Scientist: The target is a PCC domain-containing protein from Actinoplanes, possibly just one domain of it: MDIESDGSRIFVRVDRGEDVVATVRLAVERLDLSAAVVTSGVGMVQAAELGSAAGGGKRSFPGLLDLSSLSGSVLRRHGTQVARLQAVLNDARNRTVGGRLIAARCHGVVGVLLAAVDLSMDVSEPPR

The starting binder is a nanobody, numbered sequentially along its chain: EVQLVESGGGLVQAGGSLRLSCVASGITIEFLNLAWYRQPPGNERDWVATILQDIKKYADSVKGRFTVSRDNAKNTLYLQMNSLEPEDTATYYCWDENREIWGQGTLVTVSS

Predicted starting complex, target first:
């Protein structure tokens, strides 16, 4: 991973073999941010896992997908941080899939843009 | 199917030590945001510790006594608990933040 920041705008380069979601979380932790908003994510991924809107199921995509959109937040929870990211991905036949990005392994490079947010916001409830 | 299975709980005297294990199956733990939570009898689950790659964080009540670690070769998360106190009595759970999955829990009882 590589991180470039001007204080409020943060660019994260996810390197080959790294997980996109874990890398975003790690970048937020290393910069000691209380909150961040993910505004863009672009690049090739493989082994993507997406959360289903219709009852908590998961869908796995073992092949290569083109990540065309990544958005969401990283917020504080009980002294930790929780990433909730939504992704749009396209396959080799230009079919589009979308959902909550649980995991995706970087193939080549993925660029992620974040904005630091100065919010005194905590997720106070423990996970159900 | 992804599963988390805790083990290593039991009865221990105050001042004692215990190591909990959480074995993951169906996923590789290296890139997970994994946490330990505990539920004291009759109470809600409280956060204990988190590991994200090489970053480790602890609740104030356990700092200096508990250590979280990971063995990627065994696909296992550990919680080393030292200087145990009766208020550490709880069911301990492993949690995958990304997939929102709980383990089934392991009971730790600390007697005075």
């Amino acid at each position: 991973m590589d991180i470039e920041s001007d204080g409020s705008r943060i660019f994260v380069r996810v390197d080959r073999g790294e997980d996109v979601v874990a890398t975003v979380r790690l970048a937020v932790e290393r910069l000691d941010l209380s909150a961040a908003v993910v505004t863009s994510g672009v690049g090739m991924v493989q082994a993507a896992e997406l959360g289903s809107a219709a009852g908590g199921g998961k869908r796995s995509f073992p092949g290569l997908l083109d990540l065309s959109s990544l958005s969401g937040s990283v917020l504080r929870r009980h002294g930790t941080q929780v990433a909730r990211l939504q992704a749009v991905l396209n396959d080799a036949r230009n079919r589009t899939v979308g959902g909550r990005l649980i995991a995706a392994r970087c193939h080549g490079v993925v660029g992620v843009l974040l904005a630091a947010v100065d919010l005194s916001m905590d997720v106070s409830e423990p996970p159900r | 199917e992804v599963q988390l299975v805790e083990s290593g709980g039991g009865l221990v005297q105050a001042g004692g030590s215990l190591r909990l294990s959480c074995v993951a199956s169906g996923i590789t733990i290296e890139f997970l945001n994994l946490a330990w939570y505990r539920q004291p009898p009759g109470n809600e689950r409280d956060w204990v510790a988190t590991i994200l790659q090489d970053i480790k964080k602890y609740a104030d009540s356990v700092k200096g006594r508990f250590t979280v670690s990971r063995d990627n070769a065994k696909n296992t998360l550990y919680l080393q608990m030292n200087s145990l106190e009766p208020e550490d009595t709880a069911t301990y759970y492993c949690w995958d933040e990304n997939r929102e999955i709980w383990g089934q829990g392991t009971l730790v009882t600390v007697s005075s």

How does it sit?

Colleague: Its CDR1 and CDR2 lie along the target helix carrying R25, L26 and E29. CDR3 forms salt bridges with target E49, R77 and R84, while framework aromatics rest on target P127 and the H78 to T80 turn. Every structure and outcome here is computed, not measured.

Scientist: Binder E100, in CDR3, pairs with target R84. Does E100K gain or lose affinity?

Colleague: It's predicted to lose a great deal, and no reliable binding pose emerges. Lysine probably replaces an attraction with a repulsion in this arginine-rich patch.

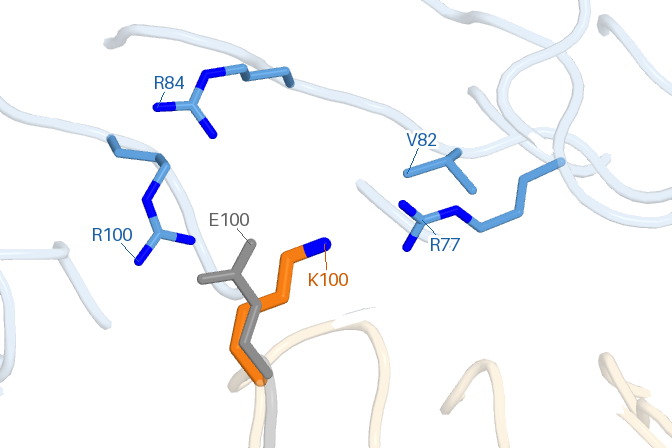
E100K near target R77, R84 and R100, with the old side chain gray, the new one orange and target residues blue. Each close-up shows one of several predicted models, with close polar atoms joined by dashes; the text goes by what most predictions agree on, which may be fewer bonds.

Scientist: D54, in CDR2, forms a salt bridge with target R30. Should I worry about D54Q?

Colleague: Yes, binding is predicted to worsen. The model can't place this mutant with confidence, but neutral glutamine presumably misses the pull of the arginine.

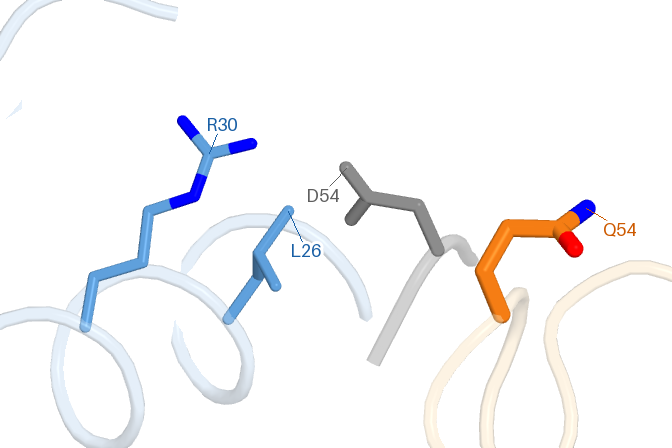
D54Q beside target L26 and R30.

Scientist: F31, in CDR1, rests against target D19. What would you anticipate from F31R?

Colleague: Essentially no change in predicted binding. Despite the nearby acid, arginine finds no lasting partner, which suggests the phenylalanine contributes little. We keep F31.

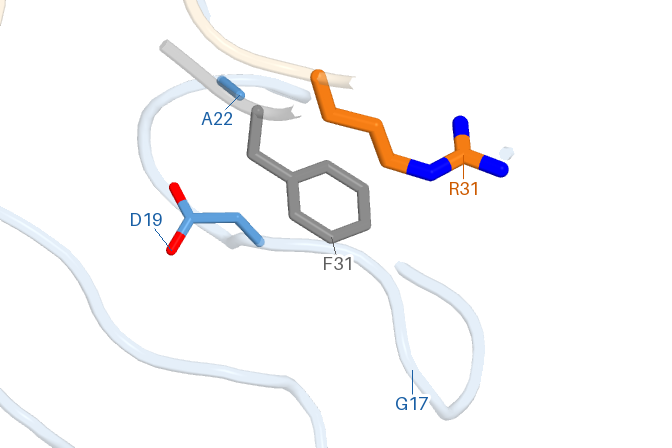
F31R near target G17, D19 and A22.

Scientist: R99, in CDR3, pairs with target E49 and leans on I102. Hypothetically, would R99P tighten or loosen the nanobody's hold on the target?

Colleague: Loosen it, by prediction, with no dependable pose. Proline can't offer E49 a hydrogen bond, and its ring may also strain the loop.

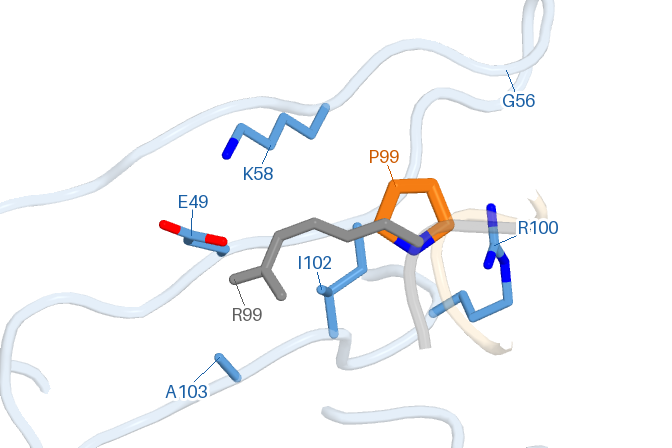
R99P near target E49, K58 and I102.

Scientist: E97, also in CDR3, pairs with target R77 and touches V82. What's the expected outcome of E97I?

Colleague: Likely impaired relative to the starting design. The placement becomes uncertain. Isoleucine might suit the valine, but it would leave R77 without its counter-charge.

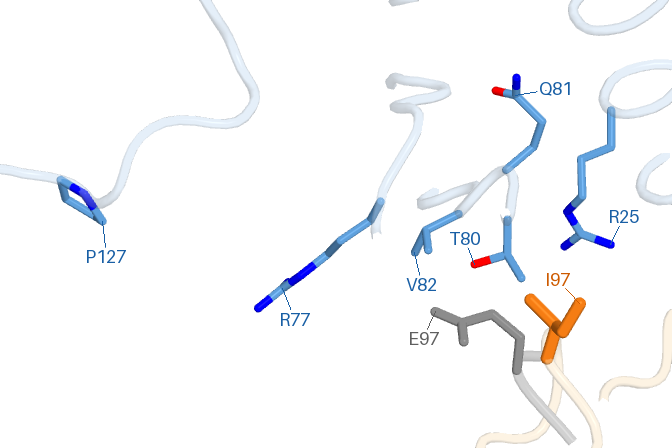
E97I among target R25, R77 and V82.

Scientist: Back to F31 and its contact with target D19. Does F31W gain or lose affinity?

Colleague: It gains a lot in the prediction and becomes the best design so far. Tryptophan covers target E18, D19 and A22. Its larger ring seems to span the loop and the start of the helix, where phenylalanine reaches only the loop.

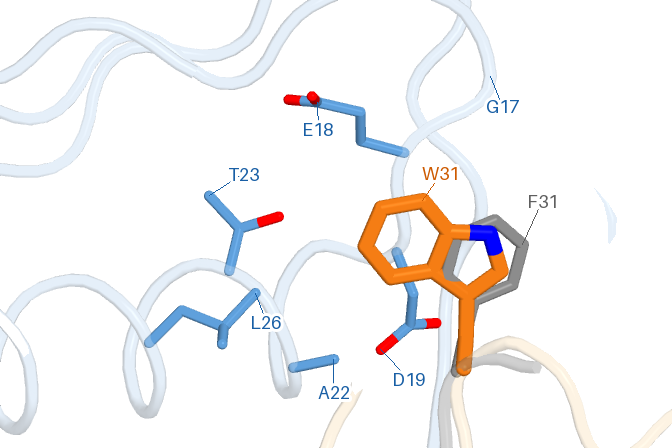
F31W beside target E18, D19 and A22.

Scientist: With W31 in place, R99Y replaces the arginine that meets target E49 and I102. Could that wreck binding?

Colleague: No, it's predicted to enhance it, so we carry Y99 forward too. Tyrosine hydrogen-bonds to E49 and lies against target K58 and I102, while binder E100 picks up a salt bridge with target R100. A neutral ring plausibly suits those basic neighbours while still satisfying E49.

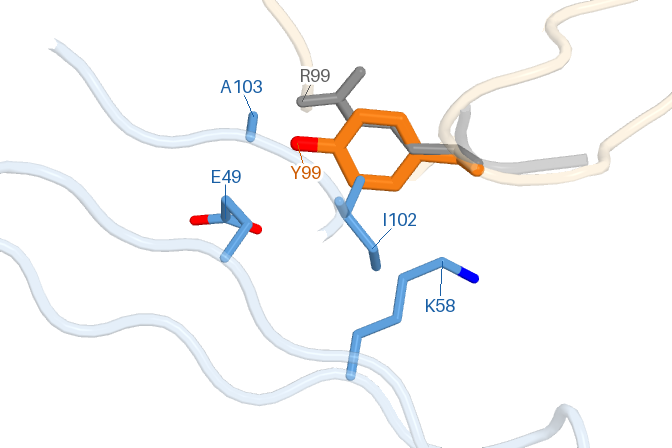
R99Y among target E49, K58 and I102.

Scientist: So binder E100 now bridges target R84 and R100. What do you anticipate for E100D?

Colleague: A decline in predicted binding. Aspartate loses both salt bridges and only grazes target P127, although binder E97 gains one with target R25. The charge is unchanged, so being one carbon shorter is the likely problem.

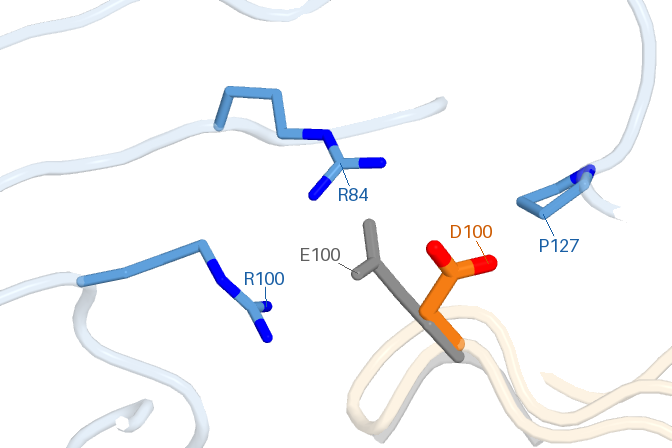
E100D near target R84, R100 and P127.

Scientist: W31 covers target E18, D19 and A22. Would W31K be a step up or a step down?

Colleague: A big step down, the model predicts. Lysine makes no stable contact, and binder N98 loses its hydrogen bond to the backbone of target I102. As with arginine, a positive charge finds no partner here, so the patch apparently rewards broad packing.

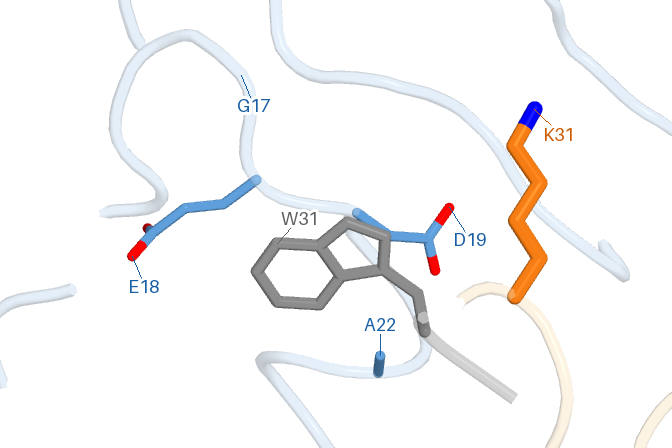
W31K near target E18, D19 and A22.

Scientist: N98, in CDR3, has that bond to target I102, plus one from its own backbone to target R100. What's expected of N98D?

Colleague: Likely much weaker predicted binding than the best design so far. Aspartate keeps the R100 bond and gains a salt bridge with target R25, but the I102 bond disappears. Asparagine's amide can donate a hydrogen bond and a carboxylate can't, which probably outweighs the new charge pair.

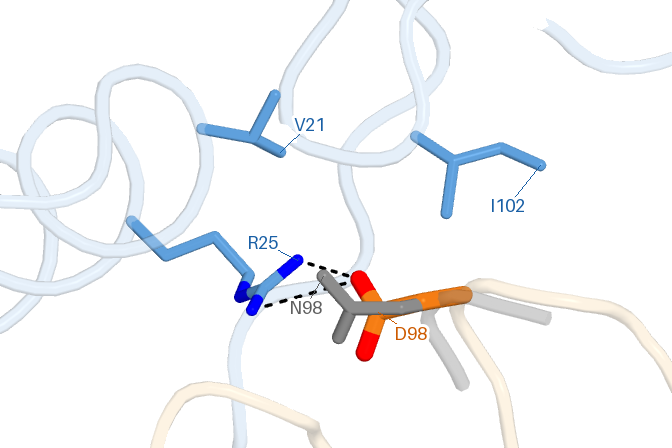
N98D near target V21, R25 and I102.

Scientist: L52, in CDR2, sits against target R25 and L26. Does L52N gain or lose affinity?

Colleague: It loses predicted affinity. Asparagine still touches R25 and now hydrogen-bonds to it, but positions 52, 53 and 55 of the binder all let go of L26. That lost hydrophobic contact may contribute, though it's a tentative explanation.

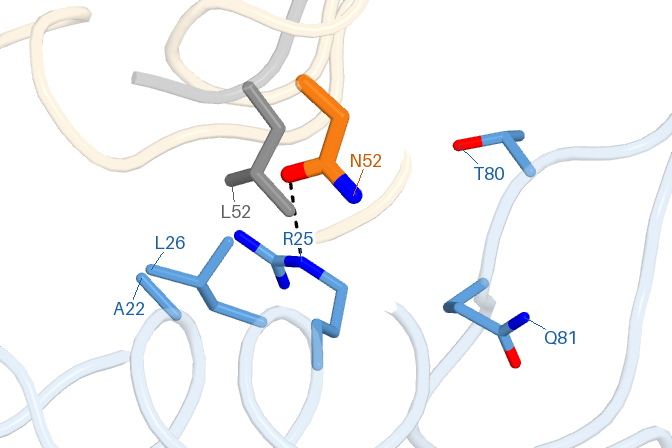
L52N beside target R25 and L26.

Scientist: N98S puts serine where asparagine bonds to target R100 and I102. Should that worry me?

Colleague: Yes, binding is predicted to worsen sharply. The bond to R100 survives, as it uses the binder's backbone, but the I102 bond goes again. Serine can donate a hydrogen bond, yet it's probably too short to reach.

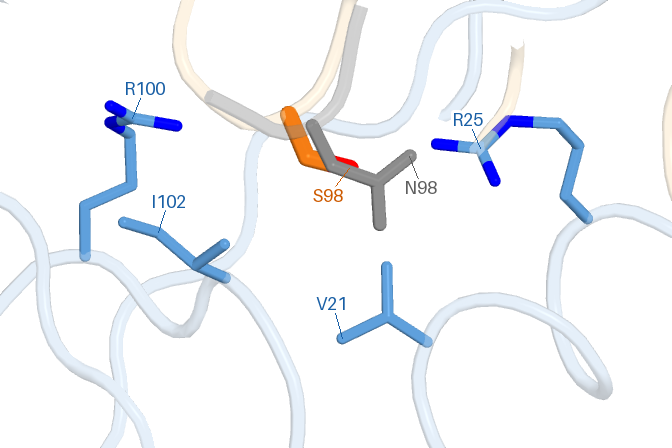
N98S near target R25, R100 and I102.

Scientist: What would you anticipate if L52S replaced the leucine lying on target R25 and L26?

Colleague: Essentially no predicted change, so L52 stays. Serine gives up the packing and hydrogen-bonds to R25, while binder Y37 gains a bond to target E125. Losing leucine's contact with L26 can evidently be tolerated, and the contacts don't explain why serine fares better than asparagine.

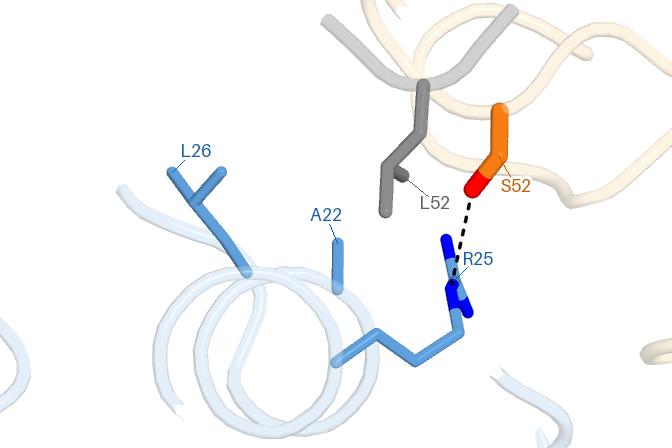
L52S beside target A22, R25 and L26.

Scientist: Would N98V, in place of the asparagine bonded to target R100 and I102, give a stronger binder or a weaker one?

Colleague: A much weaker one, by prediction. Valine only brushes target R25, R100 and I102, and binder E100 loses its salt bridge with target R100. Aspartate, serine and valine all forfeit the I102 bond, which points to the amide as an anchor for CDR3.

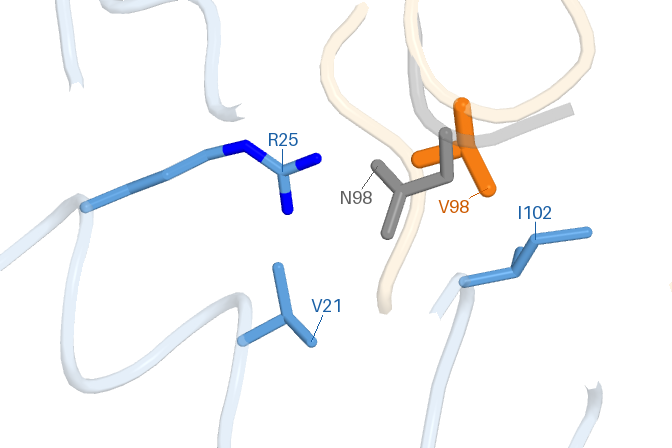
N98V near target V21, R25 and I102.

Scientist: I29, in CDR1, has no persistent contact with the target. What's the expected outcome of I29L?

Colleague: Likely impaired. Leucine doesn't engage the target either, and the contacts offer no clear reason. Perhaps isoleucine's branching helps shape the loop that presents W31.

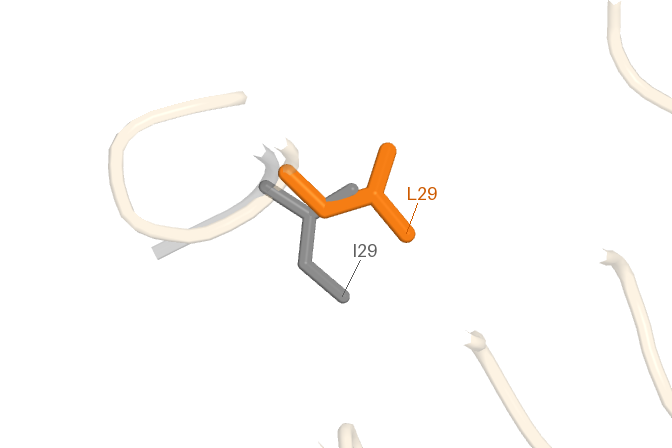
I29L, with no target residue close enough to be drawn.

Scientist: N33, in CDR1, touches target R25 and hydrogen-bonds to the backbone of Q81. Does N33L gain or lose affinity?

Colleague: It gains predicted affinity, and joins W31 and Y99 in the best design so far. Leucine drops the Q81 bond but keeps the contact with R25. A nonpolar side chain may fit the arginine's hydrocarbon stem well enough to outweigh that bond.

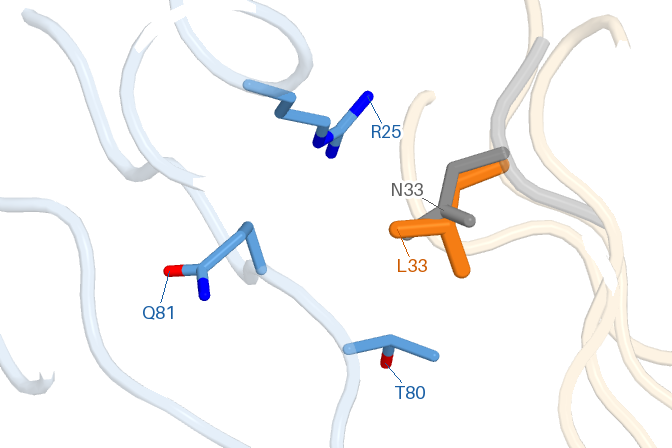
N33L beside target R25, T80 and Q81.

Scientist: With L33 present, L52 still lies on target R25 and L26. Should I worry about L52N in this setting?

Colleague: No, this time it seems to leave predicted binding about the same, and we retain leucine. Asparagine hydrogen-bonds to R25 and binder L33 reaches target V82, while the framework aromatics slip off target P127. The same mutation costs something alongside N33, so its effect appears to depend on its neighbours.

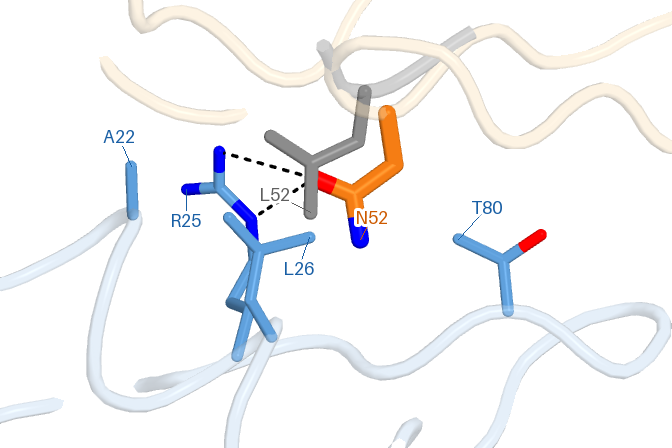
L52N in the design carrying L33, beside target R25, L26 and T80.

Scientist: And what would you anticipate from L52F, at that same contact with target R25 and L26?

Colleague: A predicted decline. Phenylalanine keeps both contacts and adds target A22, but binder K57 loses its salt bridge with target E29. The bulkier ring may nudge CDR2 out of position.

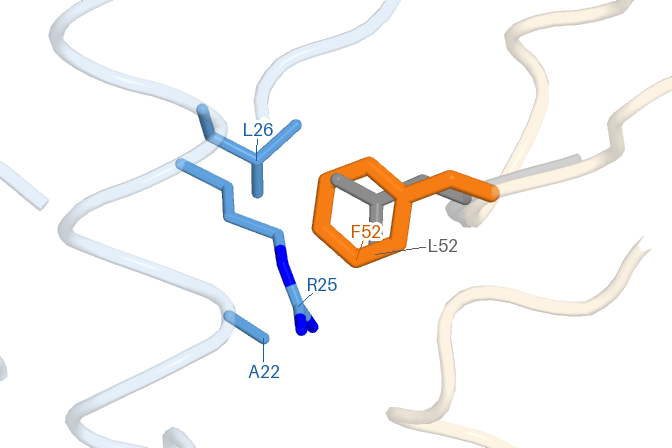
L52F against target A22, R25 and L26.

Scientist: Which design comes out best overall?

Colleague: The F31W/N33L/R99Y mutant, with a confidently modelled interface and far better predicted binding than the starting design: EVQLVESGGGLVQAGGSLRLSCVASGITIEWLLLAWYRQPPGNERDWVATILQDIKKYADSVKGRFTVSRDNAKNTLYLQMNSLEPEDTATYYCWDENYEIWGQGTLVTVSS

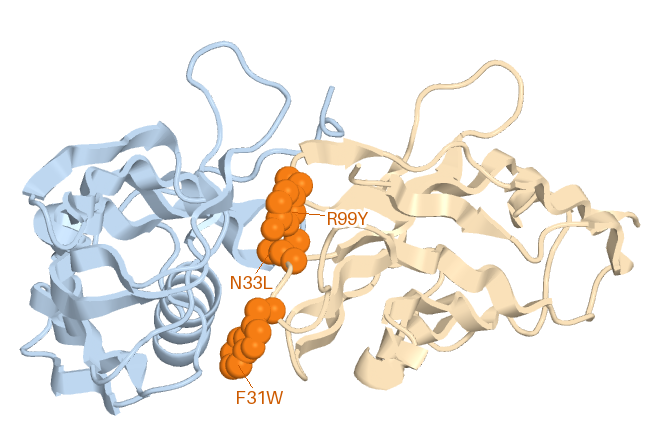
The whole final complex, with the target pale blue, the binder pale orange and the side chains changed by F31W/N33L/R99Y as orange spheres.

Scientist: So what does this target want from a binder?

Colleague: The predictions favor a broad aromatic at binder position 31, covering target E18, D19 and A22, and leucine at 33 against target R25. In CDR3, they favor glutamate at 97 for target R77, asparagine at 98 for the backbone of target I102, tyrosine at 99 for target E49 and K58, and glutamate at 100, long enough to reach target R84 and R100. Binder K57 pairs with target E29 and the framework aromatics cover target P127, though no mutation tests those residues directly.

Position 52 is more forgiving, accepting leucine, serine or, alongside L33, asparagine, but phenylalanine fares poorly there. The predictions argue against replacing N98, reversing or shortening E100, removing the acids at 54 and 97, putting proline at 99 or swapping W31 for lysine. Even I29, which stays off the target, is better left as isoleucine than changed to leucine.